# Single-residue swaps in a nanobody against a three component ABC system middle component

The target was the three component ABC system middle component from Alicyclobacillus.

Target sequence: MGIENLAELSFNPFHMARIIMYFLSAAGGAASFPRVYLVLPMVLYDPSRSVLMRANARSSLYSLFLDDQSKREHLAGLQRRYMEYKPLTNESLVVGASREWLKVDSTIAVSQLVRYQDITEPNLRGLYKAAHYLGVILHKEPHDARVFMSLGVYPV

Starting nanobody, numbered sequentially along the chain: QVQLVESGGGSAQPGGSLRLSCAVSGSLSLVVSLGWFRQAPGKQRELVARIDSLFGSTNYADSVKGRFTISRDNGWNTVYLQSNSLKPEDSAVYYCNVRKYNPAEGGSVDYWGQGTQVTVSS

Here is the predicted structure of the unmutated complex.
Amino acid sequence: MGIENLAELSFNPFHMARIIMYFLSAAGGAASFPRVYLVLPMVLYDPSRSVLMRANARSSLYSLFLDDQSKREHLAGLQRRYMEYKPLTNESLVVGASREWLKVDSTIAVSQLVRYQDITEPNLRGLYKAAHYLGVILHKEPHDARVFMSLGVYPV
Amino acid sequence: QVQLVESGGGSAQPGGSLRLSCAVSGSLSLVVSLGWFRQAPGKQRELVARIDSLFGSTNYADSVKGRFTISRDNGWNTVYLQSNSLKPEDSAVYYCNVRKYNPAEGGSVDYWGQGTQVTVSS
């Protein structure tokens, strides 16, 4: 491969849109705009991705990140990352909508459900598993305001 | 936007070891890879080792395979190069590198430290 850097390929908006699809598929098929902007800064950051990769169906936002101080450290710098990933998330939503993978209205919905369990390459499956479990844990939280207050993030 | 500070350079005997460290501060968003390059006098800067951000895949120059090991901490605040079985031809200024994806331009941007000298006796 010429420039055969998986990380550079993984960061293109096409692939970022796929990550968002795995999140939405586990979040009941759709989510509010502010929630979708959490996906890339949490999944593409090693400490929070590692926590999400070890999650299961019984996990919660509280049990994974918030129930003691050492777990909160996995969210360090999230506010800055939330803001800095916005342009990439925006590009990903545009690509996803143009490819009819996502429907972008008052909420963001996935057009077709995807399952990380169908991925055989272990690195990619782990990445999509992290997105999936972020979807699971946020979907358990009905109120955006509580989610963002708990994470210490202003979703502007 | 990213600040890189190398340490751990110095003098070594042939067959010896050095551990280089790079403190990474500033924005760690959109990091593609972290790495080490080196430049000997009169030569071009060359890749020594690189580790990708998402999957931890490593890439080494042929001249250092089996002797050098790149690693990073969780969160990428420190990147290490463990340099074993040093040879005189490893003498160079070693530079820490962070590569970040730039969505505005659709490509990558490299950030560099100021370098640390490694000298192996001949």

All structures and outcomes here are computed predictions, and none has been checked by experiment.

## Round 1: F55H

Swapping F55 in the binder's CDR2 for histidine gave a predicted loss. The phenylalanine had packed against target N123 and L127, whereas the variant could not be placed on the target with confidence. The more polar ring may have suited this partly hydrophobic site less well.

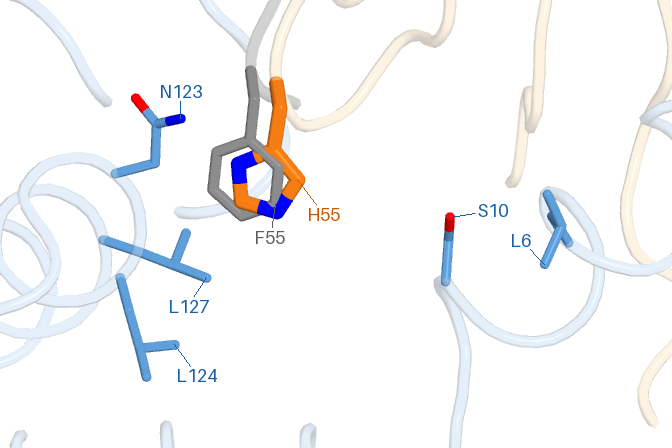
F55H beside target L6, N123, L124 and L127, with the old side chain gray, the new one orange and target residues blue. Only one of the repeated predictions is pictured each time, with dashes for its possible hydrogen bonds; some don't hold up in repeat predictions, and the text doesn't count them.

## Round 2: G26A

G26A, in CDR1, left the prediction essentially unchanged. The glycine had only grazed target R80, and the alanine made no persistent contact, suggesting a peripheral position. The starting design remained the incumbent.

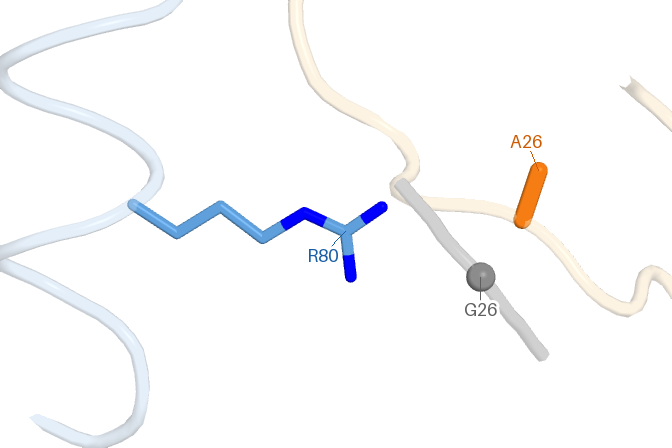
G26A near target R80.

## Round 3: D52L

A predicted gain followed the D52L swap in CDR2. The aspartate had touched target A7, while leucine packed against I3, L6 and A7. Covering this hydrophobic helix face with a nonpolar side chain instead of a charge probably explained the benefit. Binder L30 also reached target F11 and binder F55 reached L124, although some contacts of binder S29 and L54 lapsed. The variant became the incumbent.

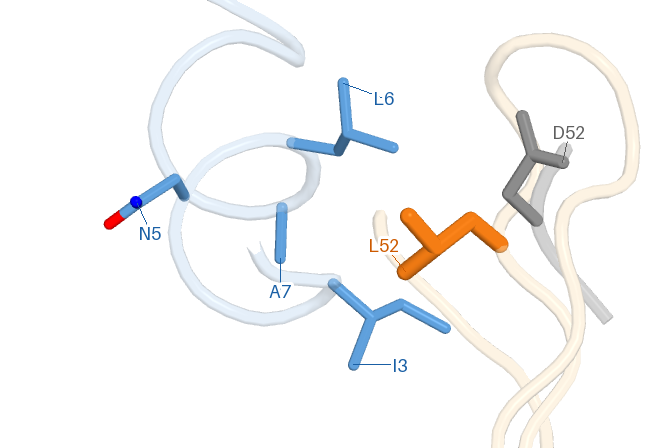
D52L with target I3, L6 and A7.

## Round 4: S27R

The CDR1 swap S27R produced a predicted loss. Serine had hydrogen-bonded to target E84. Arginine formed a salt bridge with the same residue but brought its positive charge close to target R80. The long side chain may have fitted less well than a compact hydrogen-bond donor, with repulsion a possible added cost.

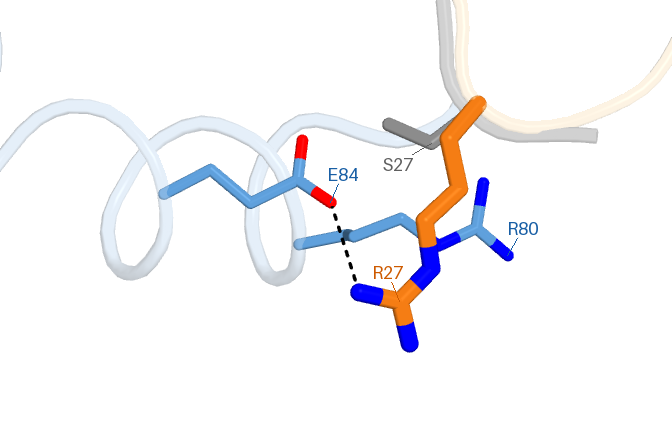
S27R with target R80 and E84.

## Round 5: R99K

R99K in CDR3 made no appreciable predicted difference and was not retained. In the incumbent, the arginine only brushed target E4, and lysine found no stable partner, so little seemed to be at stake.

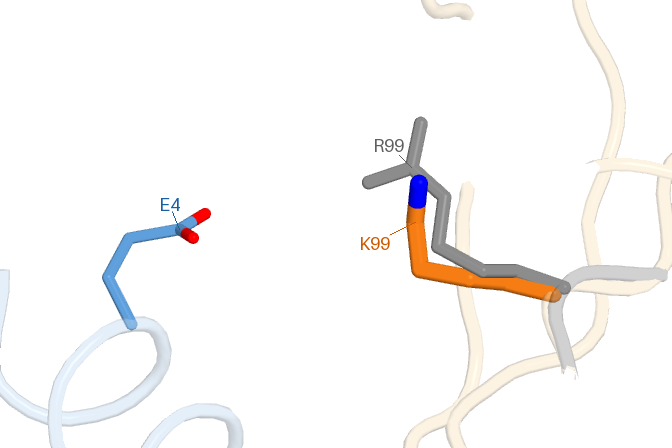
R99K near target E4.

## Round 6: Y101N

Replacing Y101 in CDR3 with asparagine led to a predicted loss. Both residues packed against target F11, so the contacts alone did not explain it. A small amide plausibly offered that aromatic ring less surface than tyrosine had.

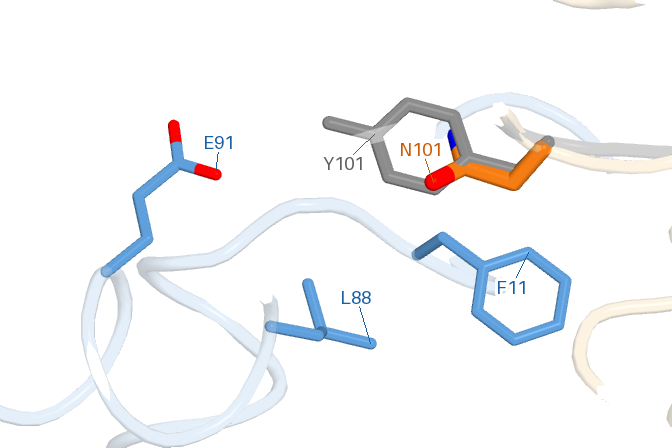
Y101N with target F11, L88 and E91.

## Round 7: Y101S

Y101S also brought a predicted loss. Serine still touched target F11, but binder P103 lost its packing on target P87, and binder F55 its packing on L124. Together, the asparagine and serine results suggested that a small polar group could not substitute for the ring.

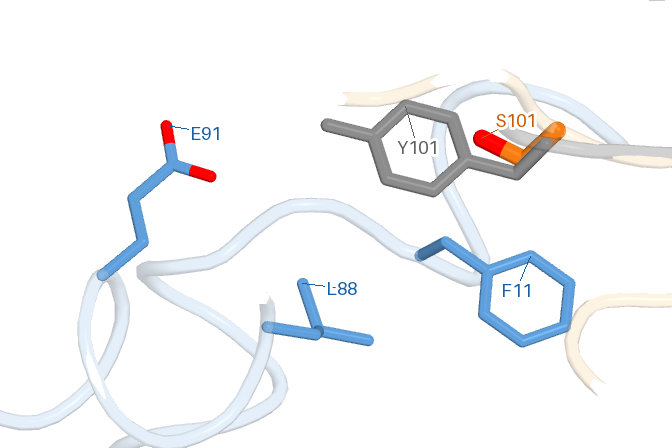
Y101S with target F11, L88 and E91.

## Round 8: F55Y

The outcome of F55Y was a predicted loss. Phenylalanine had rested on target N123, L124 and L127. Tyrosine instead packed against L6 and H15, hydrogen-bonding to H15 and making a backbone hydrogen bond with N123. These new bonds apparently did not compensate for leaving L124 and L127.

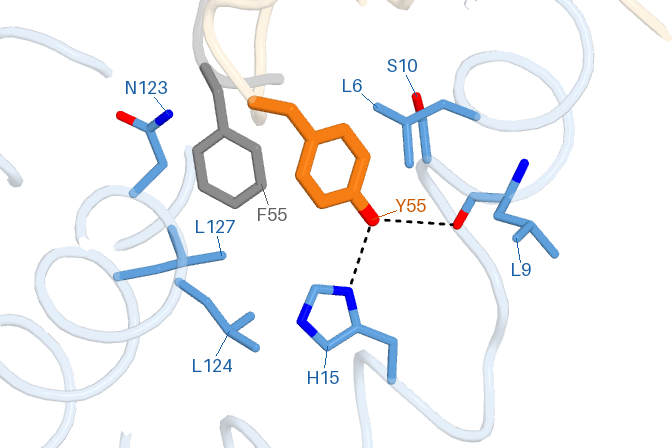
F55Y with target L6, H15, N123, L124 and L127.

## Round 9: S29H

S29H in CDR1 caused a large predicted loss. Serine had packed against target E84 and hydrogen-bonded to it; histidine touched R80, R81 and E84 without that bond. The backbone hydrogen bond between binder L30 and target Y85 also disappeared, suggesting that the bulkier ring had displaced the loop.

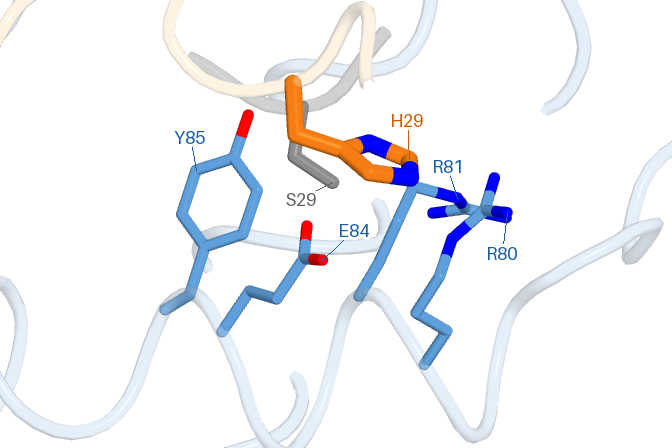
S29H with target R80, R81, E84 and Y85.

## Round 10: S53K

With S53K in CDR2 came a predicted gain. Serine had made no lasting contact, whereas lysine formed a salt bridge with target D46, which lost its bridge to binder framework residue R72. Binder L54 also gained packing on target L44 and L127, and binder S29 on Y85. Pairing with D46 from within CDR2 may have seated that loop better. The new incumbent carried D52L + S53K.

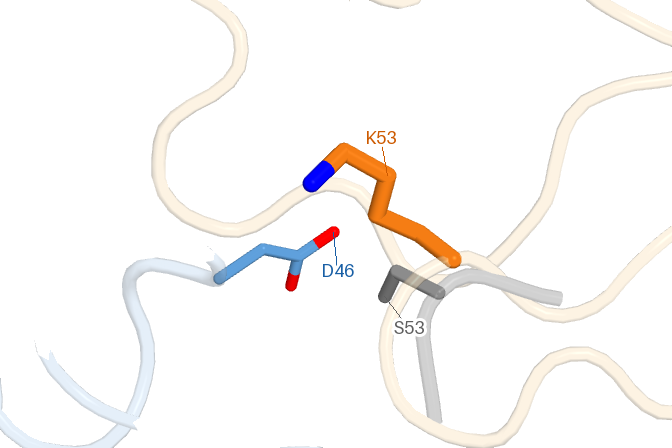
S53K with target D46.

## Round 11: F55T

A large predicted loss resulted from F55T. In the incumbent, phenylalanine lay against target L6, N123, L124 and L127, but threonine scarcely reached N123. Binder L52 also lost target I3 and A7, and binder R50 its salt bridge with E4. All the replacements at position 55 pointed to a need for a large, wholly nonpolar side chain, which may also have steadied the rest of CDR2.

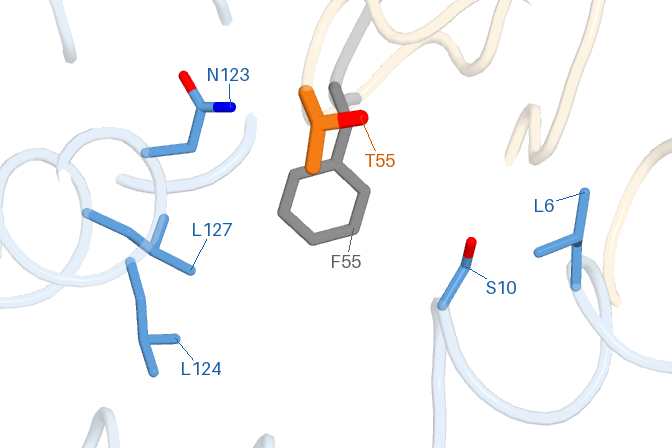
F55T with target L6, N123, L124 and L127.

## Round 12: V32Y

V32Y, in CDR1, incurred a large predicted loss. Tyrosine packed against target S10 and F11, as valine had. Elsewhere, however, binder S29 lost contact with target Y85, L52 with target L6, and R50 with target E4. The ring was probably too large for this site and disturbed the surrounding fit.

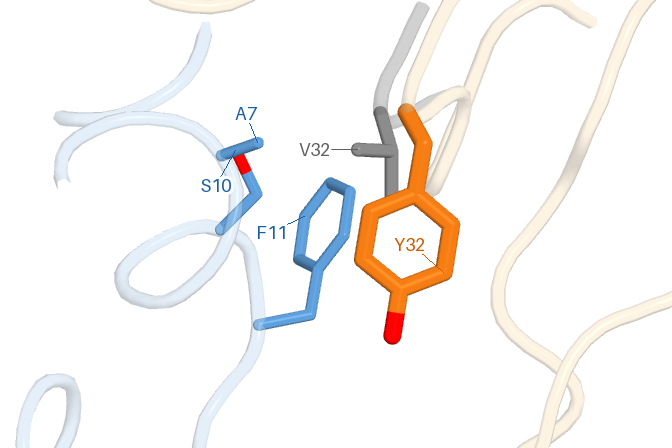
V32Y with target A7, S10 and F11.

## Round 13: L30R

Arginine in place of L30 in CDR1 gave a large predicted loss. Leucine had packed against target F11, Y85 and L88, with a backbone hydrogen bond to Y85. No reliable binding arrangement emerged for the variant, plausibly because a charge was poorly tolerated among these aromatic and aliphatic side chains.

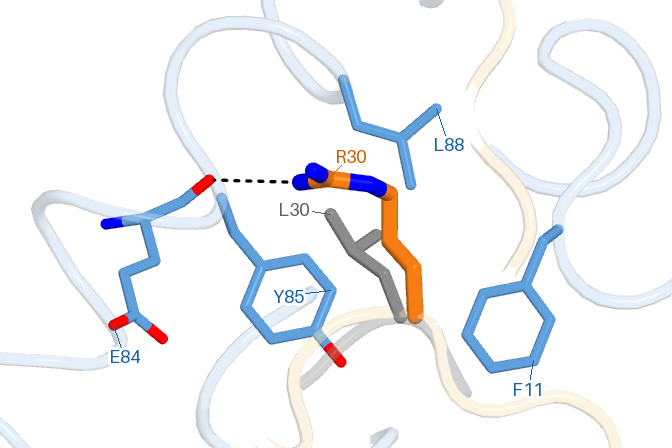
L30R with target F11, Y85 and L88.

## Round 14: S27M

S27M ended in a predicted loss. Methionine packed against target R80 and E84 but gave up serine's hydrogen bond to E84. Since an uncharged replacement also fell short, repulsion could not be the general explanation at position 27. A preference for a short hydrogen-bonding side chain fitted both results.

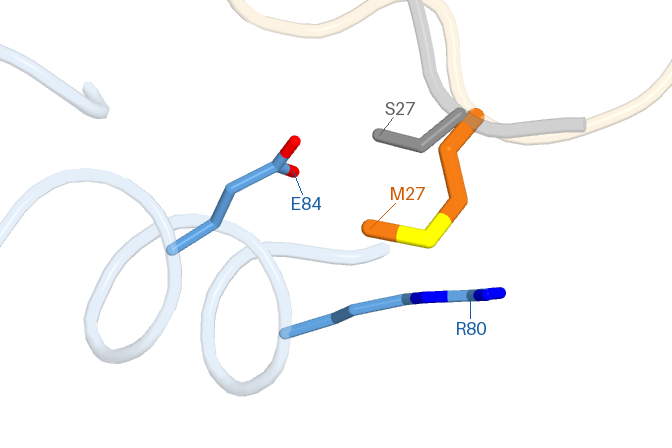
S27M with target R80 and E84.

## Round 15: L30M

The L30M swap yielded a predicted gain. Methionine kept leucine's packing on target F11, Y85 and L88 and the backbone hydrogen bond to Y85, so the contacts did not reveal the cause. Its flexible, nonpolar chain may have fitted the same site more closely. L30M joined the incumbent.

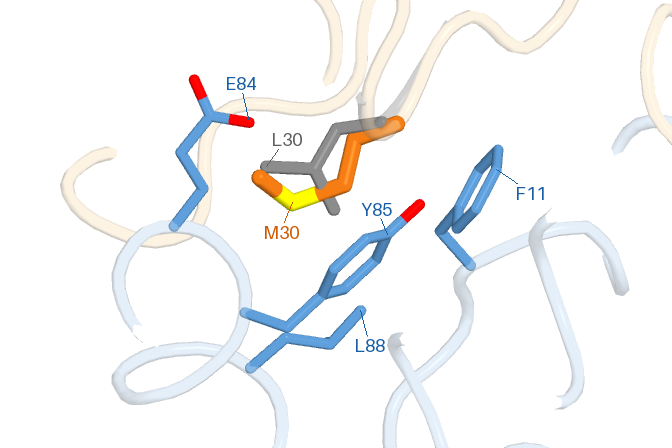
L30M with target F11, Y85 and L88.

## Round 16: L54I

The prediction was about level after L54I in CDR2. Leucine had packed against target S10, L44 and L127, while isoleucine packed against F11 and L44, and both made a backbone hydrogen bond with R49. Binder Y101 lost contact with target P13. The site seemed to accept either isomer, and the incumbent kept leucine.

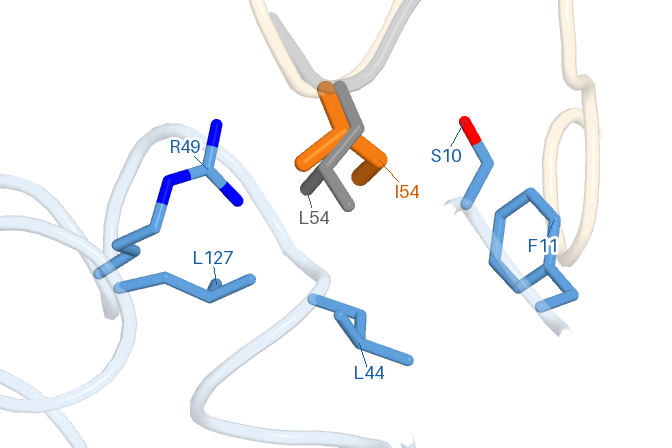
L54I with target S10, F11, L44, R49 and L127.

## The final design

The best design carried L30M + D52L + S53K. It showed a large predicted gain over the start, and its interface was modelled with confidence.

Final sequence: QVQLVESGGGSAQPGGSLRLSCAVSGSLSMVVSLGWFRQAPGKQRELVARILKLFGSTNYADSVKGRFTISRDNGWNTVYLQSNSLKPEDSAVYYCNVRKYNPAEGGSVDYWGQGTQVTVSS

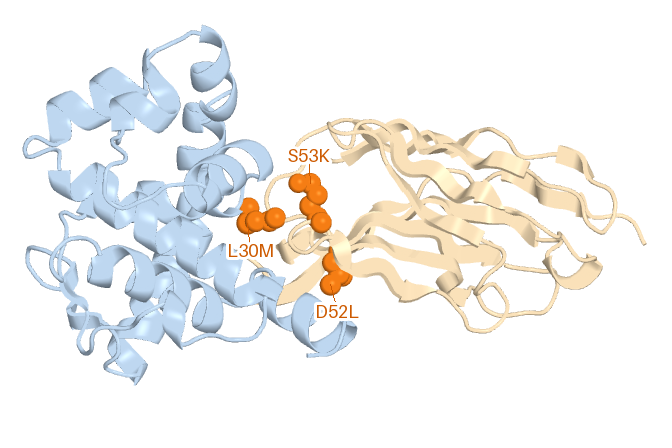
The final complex, with the target pale blue, the binder pale orange and side chains that differ from the start as orange spheres.

## What the target wanted from a binder

The predictions favored nonpolar side chains matched in size to each site. Binder M30 suited the patch formed by target F11, Y85 and L88, with the compact V32 beside it on target A7, S10 and F11. In CDR2, L52 covered target I3, L6 and A7, and F55 lay against target L6, N123, L124 and L127. Position 54 accepted leucine or isoleucine against target L44. In CDR3, tyrosine was preferred at 101, where it finally packed against target F11, P13 and L88 and hydrogen-bonded to E91.

Around this core, the predictions favored polar partners for the target's acidic residues: small serines at binder positions 27 and 29 for E84, and lysine at 53 for D46. Binder R50 also paired with target E4, though it was never varied. The swaps at binder positions 26 and 99 made little difference.

The predictions disfavored charge at binder positions 30 and 52, extra bulk at 27, 29 and 32, smaller or more polar replacements for F55, and small polar residues at 101. A new hydrogen bond or salt bridge did not by itself ensure a predicted gain.